Researcher: The site on bacterial small ribosomal subunit protein uS11 mixes exposed backbone, greasy side chains and charges of both signs. How does a minibinder cover the nonpolar parts while satisfying the polar groups between them?

The target is: MKTHGKKQQKVEVDIIGIAHINSSFNNIIITLTNKKGEVICSCSAGEIGFKGSKKNTPYAAQITAEKVAEKGFNAGLRKVDVIIKGCGIGRESAIRSLNKVISVVSLTDRTPLPHNGCRPPKRRRA

The starting binder, 66 residues long, is: GGGPRQLELTMRIPESEMERAYREAEEEGVDPKDARQELFDSRLREFEAERERLIRAAAEEAAAQQ

Backbone model:
């Protein structure tokens, strides 16, 4: 009885994928996925070698975006829908740099709202 | 119960507008790639401005409910 345990997963790469930009006050992380959400490649400012406070700069974001876009392009990506989460600086620089290599088809911001109080309080908090 | 809110702002980048900017730049003798990128940058700035407005409004609304 044999079931070949396979070790490698191969991610399908189409012409169109999704770019996830997660920007915080400490770092920026850019991940390219296929339409199914499977990660093709990813890059962060820290991974590139920026240190300390320099990771949270527009320049770090630019370089991070350029590197991940090159990886995605080499893997077959040509167009992306961009999904943005977070309030960090540098997201604009990242998007602009990404567009120079892989065409941005749409921009969607899905940043969680800080406090969603749409319903009445359930308990007292005094 | 109820689901938390998140910002949902979408802007599409119409390929026809980018192509038009490219062709108009060719007619004017301007670098077409630069013109196309400049249009994208303008749209990106509009997107970011609207995003900031929505985030600010949501934060003010949340603070008022505390």
């Amino acid at each position: 009885m044999k079931t070949h345990g396979k070790k490698q997963q191969k991610v399908e790469v189409d012409i169109i994928g999704i770019a996830h930009i997660n920007s915080s006050f400490n770092n920026i992380i850019i991940t390219l996925t296929n339409k199914k959400g499977e990660v093709i490649c990813s890059c962060s400012a820290g991974e590139i070698g920026f240190k300390g406070s320099k990771k949270n700069t527009p320049y770090a974001a630019q370089i991070t975006a350029e590197k991940v876009a090159e990886k995605g392009f080499n893997a077959g990506l040509r167009k992306v829908d961009v999904i943005i989460k977070g309030c960090g600086i540098g997201r604009e620089s990242a998007i602009r740099s990404l567009n120079k290599v892989i065409s941005v088809v749409s921009l969607t911001d899905r940043t969680p709202l800080p406090h969603n109080g749409c319903r009445p309080p359930k308990r007292r908090r005094a | 119960g109820g689901g938390p809110r998140q910002l949902e702002l979408t802007m599409r980048i119409p390929e026809s507008e980018m192509e038009r900017a490219y062709r108009e730049a060719e007619e004017e003798g301007v670098d077409p790639k630069d013109a196309r990128q400049e249009l994208f940058d303008s749209r990106l700035r509009e997107f970011e401005a609207e995003r900031e407005r929505l985030i600010r409004a949501a934060a003010e609304e949340a603070a008022a409910q505390q």

Modeller: Every structure and binding effect here is a model prediction, not an experimental finding. The binder's strand and flanking loops make backbone hydrogen bonds with target V105, L107, D109, T111 and L113. Its second helix lies against the target helix bearing R91, E92, I95, R96 and N99. Each trial edits the baseline, the best design so far.

Researcher: Would the binder with E8N and K33L be preferred over the starting baseline?

Modeller: Yes, it is predicted to bind better, and both edits carry forward. In the loop before the binder's strand, N8 hydrogen-bonds to target R110, where E8 made a salt bridge. Position 33, in the second helix, has no lasting target contact as either residue. The contacts don't explain the gain, and neither edit can be credited alone.

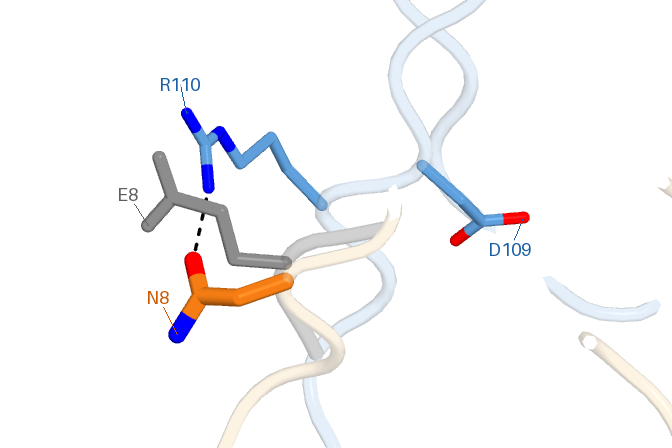
E8N beside target D109 and R110, with the old side chain gray, the new one orange and target residues blue. The close-ups each come from a single predicted structure, whose polar contacts are dashed; some don't hold up in repeat predictions, and the text doesn't count them.

Researcher: Can F40Y, in the second helix, be regarded as beneficial?

Modeller: No, it is predicted to be detrimental and is dropped. Binder F40 rests on target I95, N99 and V104, whereas Y40 loses I95. Binder Q37 also loses its hydrogen bonds to target R96 and N99, although M11 gains packing on target L107. The added hydroxyl may be awkward to fit into this partly nonpolar patch.

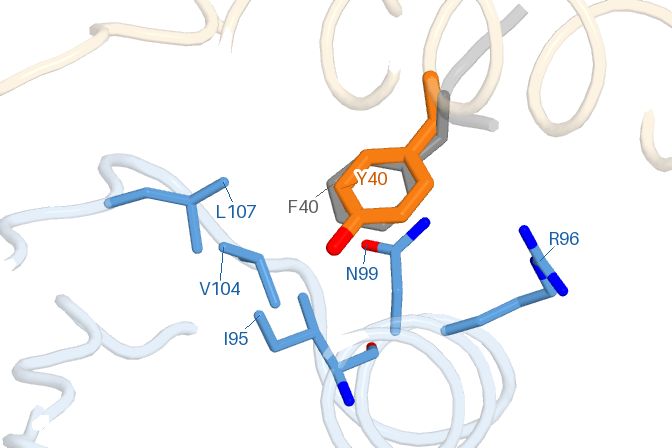
F40Y with target I95, R96, N99, V104 and L107.

Researcher: Does Q6N, in the N-terminal loop, raise binding?

Modeller: It doesn't; predicted binding is flat, so Q6 stays. It lies against target R110, while the shorter asparagine only grazes R110 through L113. That packing seems to contribute little.

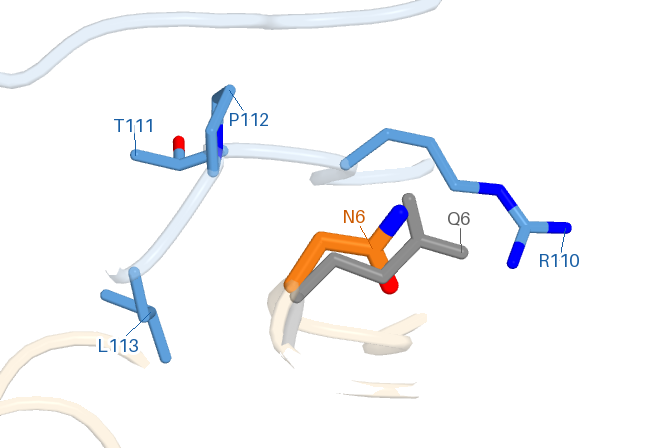
Q6N with target R110, T111, P112 and L113.

Researcher: Is F40L affinity-enhancing, affinity-reducing or neutral?

Modeller: Affinity-enhancing in the prediction, and it joins the baseline. Leucine keeps target I95 and N99 and trades V104 for R96. Binder R36 gains a hydrogen bond to the target's N99 backbone, and M11 and R12 gain packing on the target strand, while I13, L44 and F47 each lose some. A smaller nonpolar side chain may let the helices settle together more comfortably.

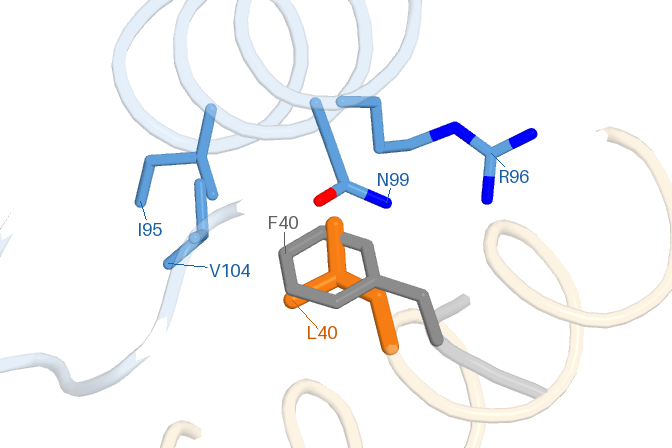
F40L with target I95, R96, N99 and V104.

Researcher: Would E15D, in the first helix, be preferred over the baseline?

Modeller: No; neither is predicted to bind better, so E15 remains. In this baseline it only brushes target K79, whereas D15 forms a salt bridge. Binder R51 meanwhile loses packing on target R91. An ion pair at the rim may earn little because water competes for both charges.

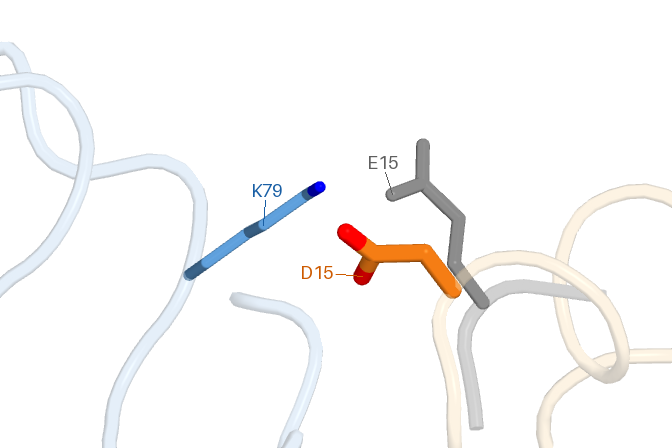
E15D with target K79.

Researcher: Are P4M, M18F and E48T beneficial together?

Modeller: Yes, the set is predicted to be beneficial, and all three are kept. Binder M4 just reaches target L113, where proline had no steady contact. In the first helix, F18 packs against target V105, where methionine only skimmed S103 and V104. In the second, E48 paired with target R91 but sat near the like-charged E92; T48 gives up that pair and hydrogen-bonds to E92. Added nonpolar contact or reduced repulsion could help, but the trial doesn't separate them.

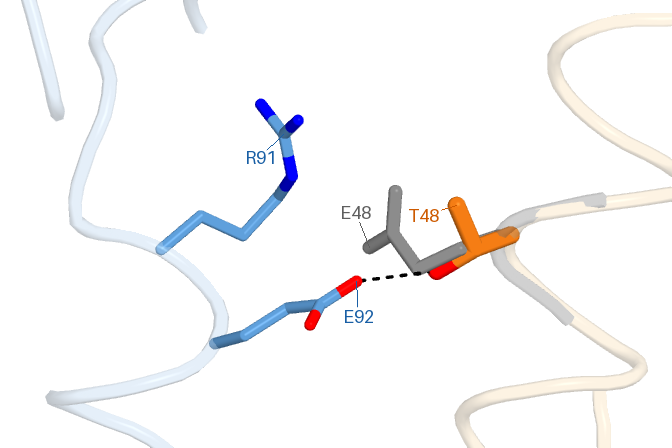
E48T with target R91 and E92.

Researcher: Say whether R51N, in the second helix, raises binding.

Modeller: It doesn't; it lowers predicted binding, so R51 stays. Arginine forms a salt bridge with target D109 despite the nearby positive R91. Asparagine still touches D109 and hydrogen-bonds to it, but offers no charge pairing, which may be the cost. Elsewhere, binder N8 and F47 gain contacts, while L33 loses one it has picked up with target K100.

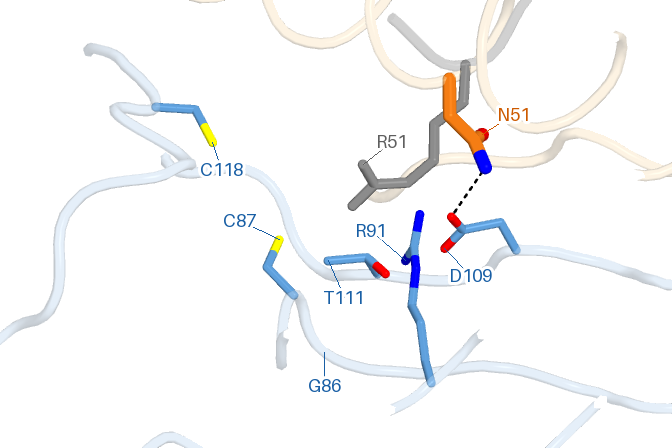
R51N with target residues including R91 and D109.

Researcher: How would you classify T10V, L40R and D41P together?

Modeller: As strongly affinity-reducing in the prediction, and they are discarded. No reliable bound arrangement emerges, so only the old contacts can guide us. Valine lacks the hydroxyl with which T10, in the binder's strand, can hydrogen-bond to target T108. R40 would bring charge to target I95 and V104, close to positive R96. Proline removes binder D41's salt bridge with R96 and could distort the helix. Any of these might be responsible.

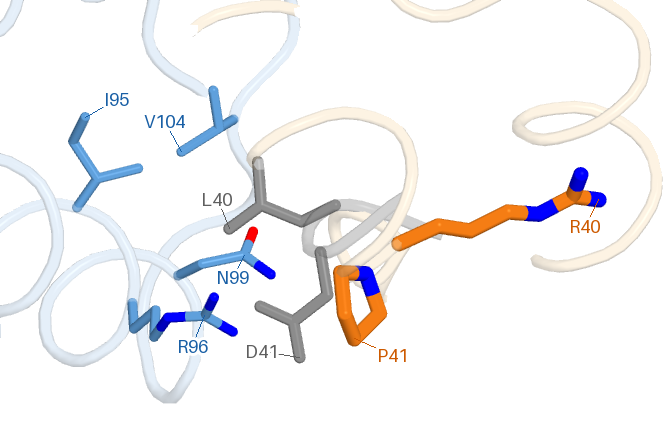
L40R and D41P with target I95, R96, N99 and V104.

Researcher: Would a variant with N8Y, L9Q and L40D be preferred?

Modeller: No, the baseline is predicted to bind far better and stands. The variant cannot be placed on the target with confidence. Tyrosine replaces binder N8, the partner of target R110. L9 bonds to target D109 through its backbone, which glutamine could also do, though a polar side chain might unsettle the strand. D40 would press a charge against the nonpolar patch. That is a plausible culprit, but it isn't isolated.

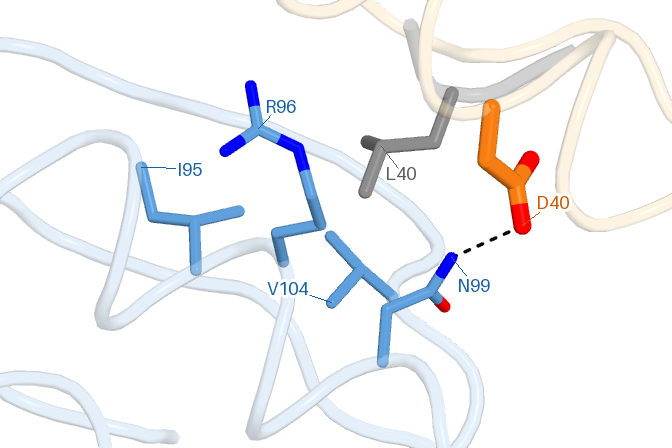
L40D with target I95, R96, N99 and V104.

Researcher: Can G2P, near the binder's N-terminus, be regarded as beneficial?

Modeller: Yes, it is predicted to be beneficial and enters the baseline. Neither residue makes a steady contact with the target. Proline may restrain a floppy terminus, but the contacts offer no explanation.

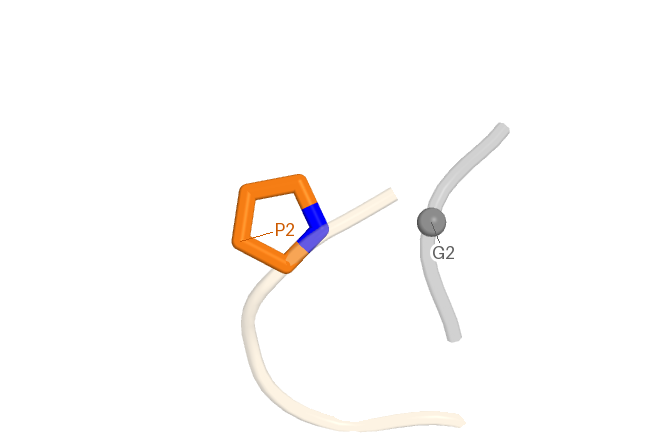
G2P, with the old binder laid onto the new pose and no target residue close enough to draw.

Researcher: Does R5A, in the same loop, raise binding?

Modeller: It doesn't; computed binding is level, and R5 is retained. Both residues hydrogen-bond to target L113 backbone to backbone, which suggests that the long charged side chain is dispensable.

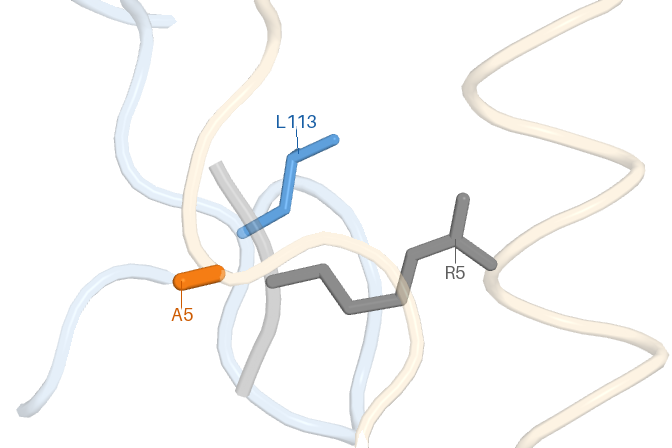
R5A with target L113.

Researcher: How does R5A classify when combined with R12P?

Modeller: The pair is predicted to be neutral and isn't adopted. Binder A5 again keeps the backbone bond to target L113. At the end of the binder's strand, R12 lies on target S106, while proline makes only glancing contact with V105 and S106. Binder I13 and F47 gain packing, L44 shifts from target E92 to L107, and M11 and E15 lose contacts. These changes may roughly cancel.

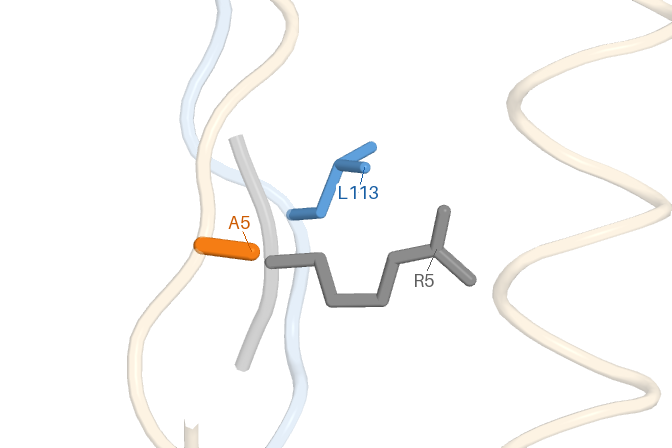
R5A with target L113.

Researcher: Would E15Q be preferred over the baseline?

Modeller: No; neither has a predicted advantage, so E15 stays. It forms a salt bridge with target K79 in this baseline, and glutamine holds no contact at all. Together with E15D, this suggests the bridge is optional.

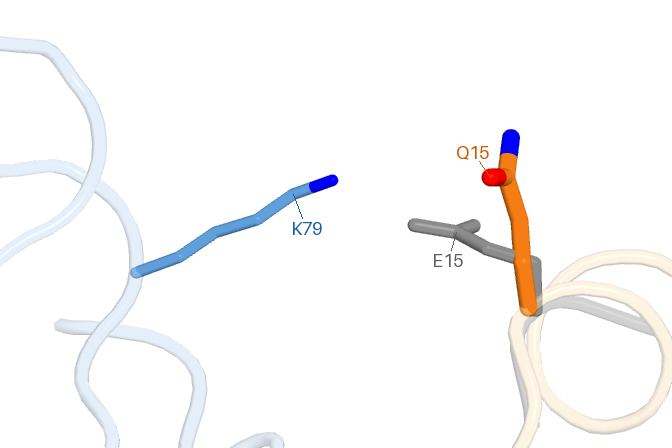
E15Q with target K79.

Researcher: Is R12P beneficial by itself?

Modeller: No, it is predicted to be inconsequential and is left out. Binder position 12 again loosens its contact with target S106. M11 loses target L107, while I13 and F47 gain V105 and T108. Proline lacks a backbone NH, but the strand pairing runs through the neighbours M11 and I13, which may be why it is tolerated.

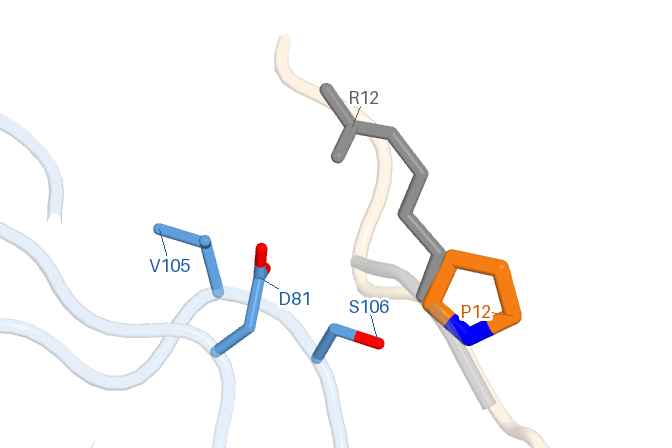
R12P with target D81, V105 and S106.

Researcher: Say whether R12Q raises binding.

Modeller: It doesn't; predicted binding is about the same, and R12 remains. Glutamine rests on target S106 as arginine does. Given the proline result too, neither charge nor length seems important here.

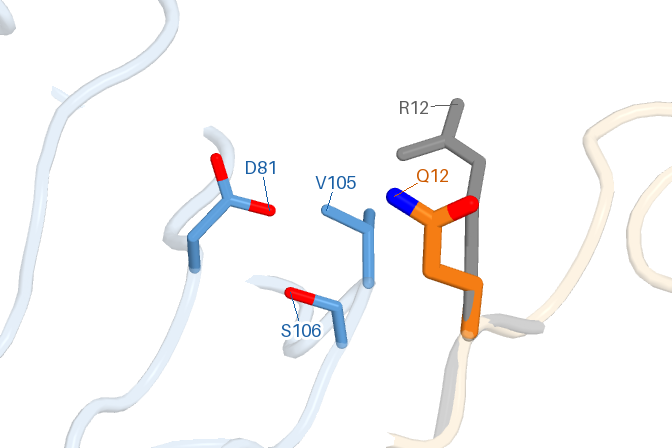
R12Q with target D81, V105 and S106.

Researcher: How would you classify R36F with R51E, both in the second helix?

Modeller: Affinity-reducing by prediction, so neither is kept. Binder R36 hydrogen-bonds to the backbone of target N99 and K100 and lies against N99 and S103. Phenylalanine has no side-chain donors and scarcely reaches N99. Binder E51 reverses the charge pairing, bridging to target R91 while sitting close to the like-charged D109. The lost R36 bonds are a plausible cause, though this trial alone can't assign it.

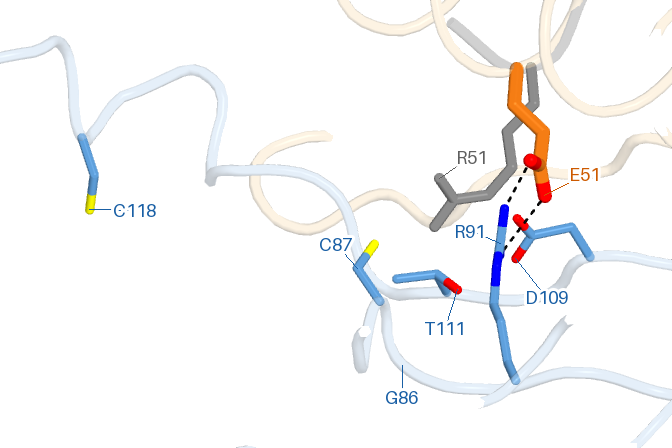
R51E with target residues including R91 and D109.

Researcher: Would E17D with R51E be preferred over the baseline?

Modeller: No; they are predicted to bind about equally, so the baseline holds. Binder position 17, in the first helix, has no stable target contact either way. E51 again exchanges a bridge with target D109 for one with R91. Unless E17D is compensating, this points to R36F in the previous loss. It also suggests that position 51 can use either charge, since each finds a partner, whereas asparagine forms no ion pair.

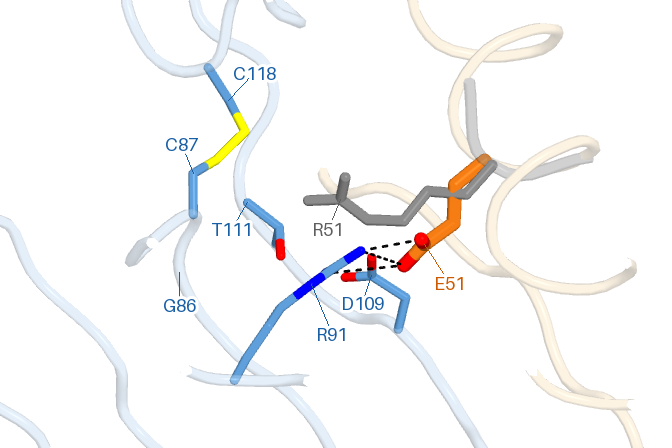
R51E with target residues including R91 and D109.

Researcher: Can M4L, in the N-terminal loop, be regarded as beneficial?

Modeller: No, it is predicted to be inconsequential, and M4 stays. Methionine packs against target L113 in this baseline, and leucine doesn't maintain the contact. That contact therefore seems to add little.

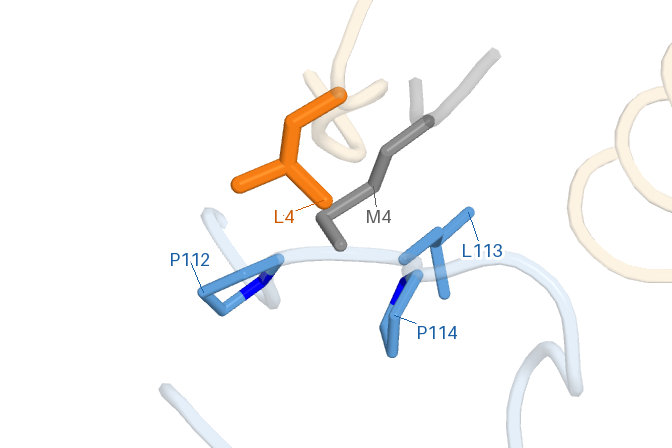
M4L with target P112, L113 and P114.

Researcher: Which design comes out best overall?

Modeller: The one carrying G2P, P4M, E8N, M18F, K33L, F40L and E48T. It is predicted to bind far better than the start, with a confidently modelled interface.

Its sequence is: GPGMRQLNLTMRIPESEFERAYREAEEEGVDPLDARQELLDSRLREFTAERERLIRAAAEEAAAQQ

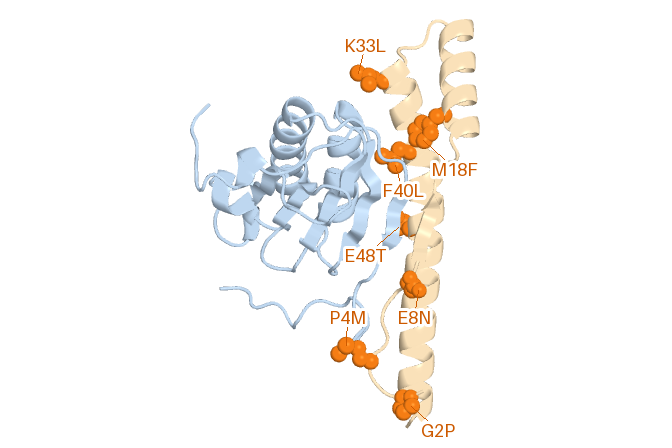
The final complex, with the target pale blue, the binder pale orange and side chains that differ from the start as orange spheres.

Researcher: What does this target want from a binder?

Modeller: The predictions favor an extended segment paired with the target's backbone, here through binder R5, L7, L9, M11 and I13, and a helix covering the adjacent surface. On that helix, position 40 does best with a compact nonpolar side chain against target I95, R96, N99 and V104: leucine outperforms phenylalanine, which outperforms tyrosine. Position 36 appears to want hydrogen-bond donors for the backbone of target N99 and K100, and position 51 a charge that pairs with target D109 or R91.

The favored design also places binder F18 on target V105 and T48 beside target E92, though these edits are only assessed in a group. Binder Q37, D41, L44 and F47 add polar and nonpolar contacts whose individual worth is untested. Side chains at binder positions 4, 5, 6, 12 and 15 tolerate the replacements tried.

The predictions argue against tyrosine at 40 and asparagine at 51. On the weaker evidence of combined edits, they also argue against a charge at 40, proline at 41 and phenylalanine at 36.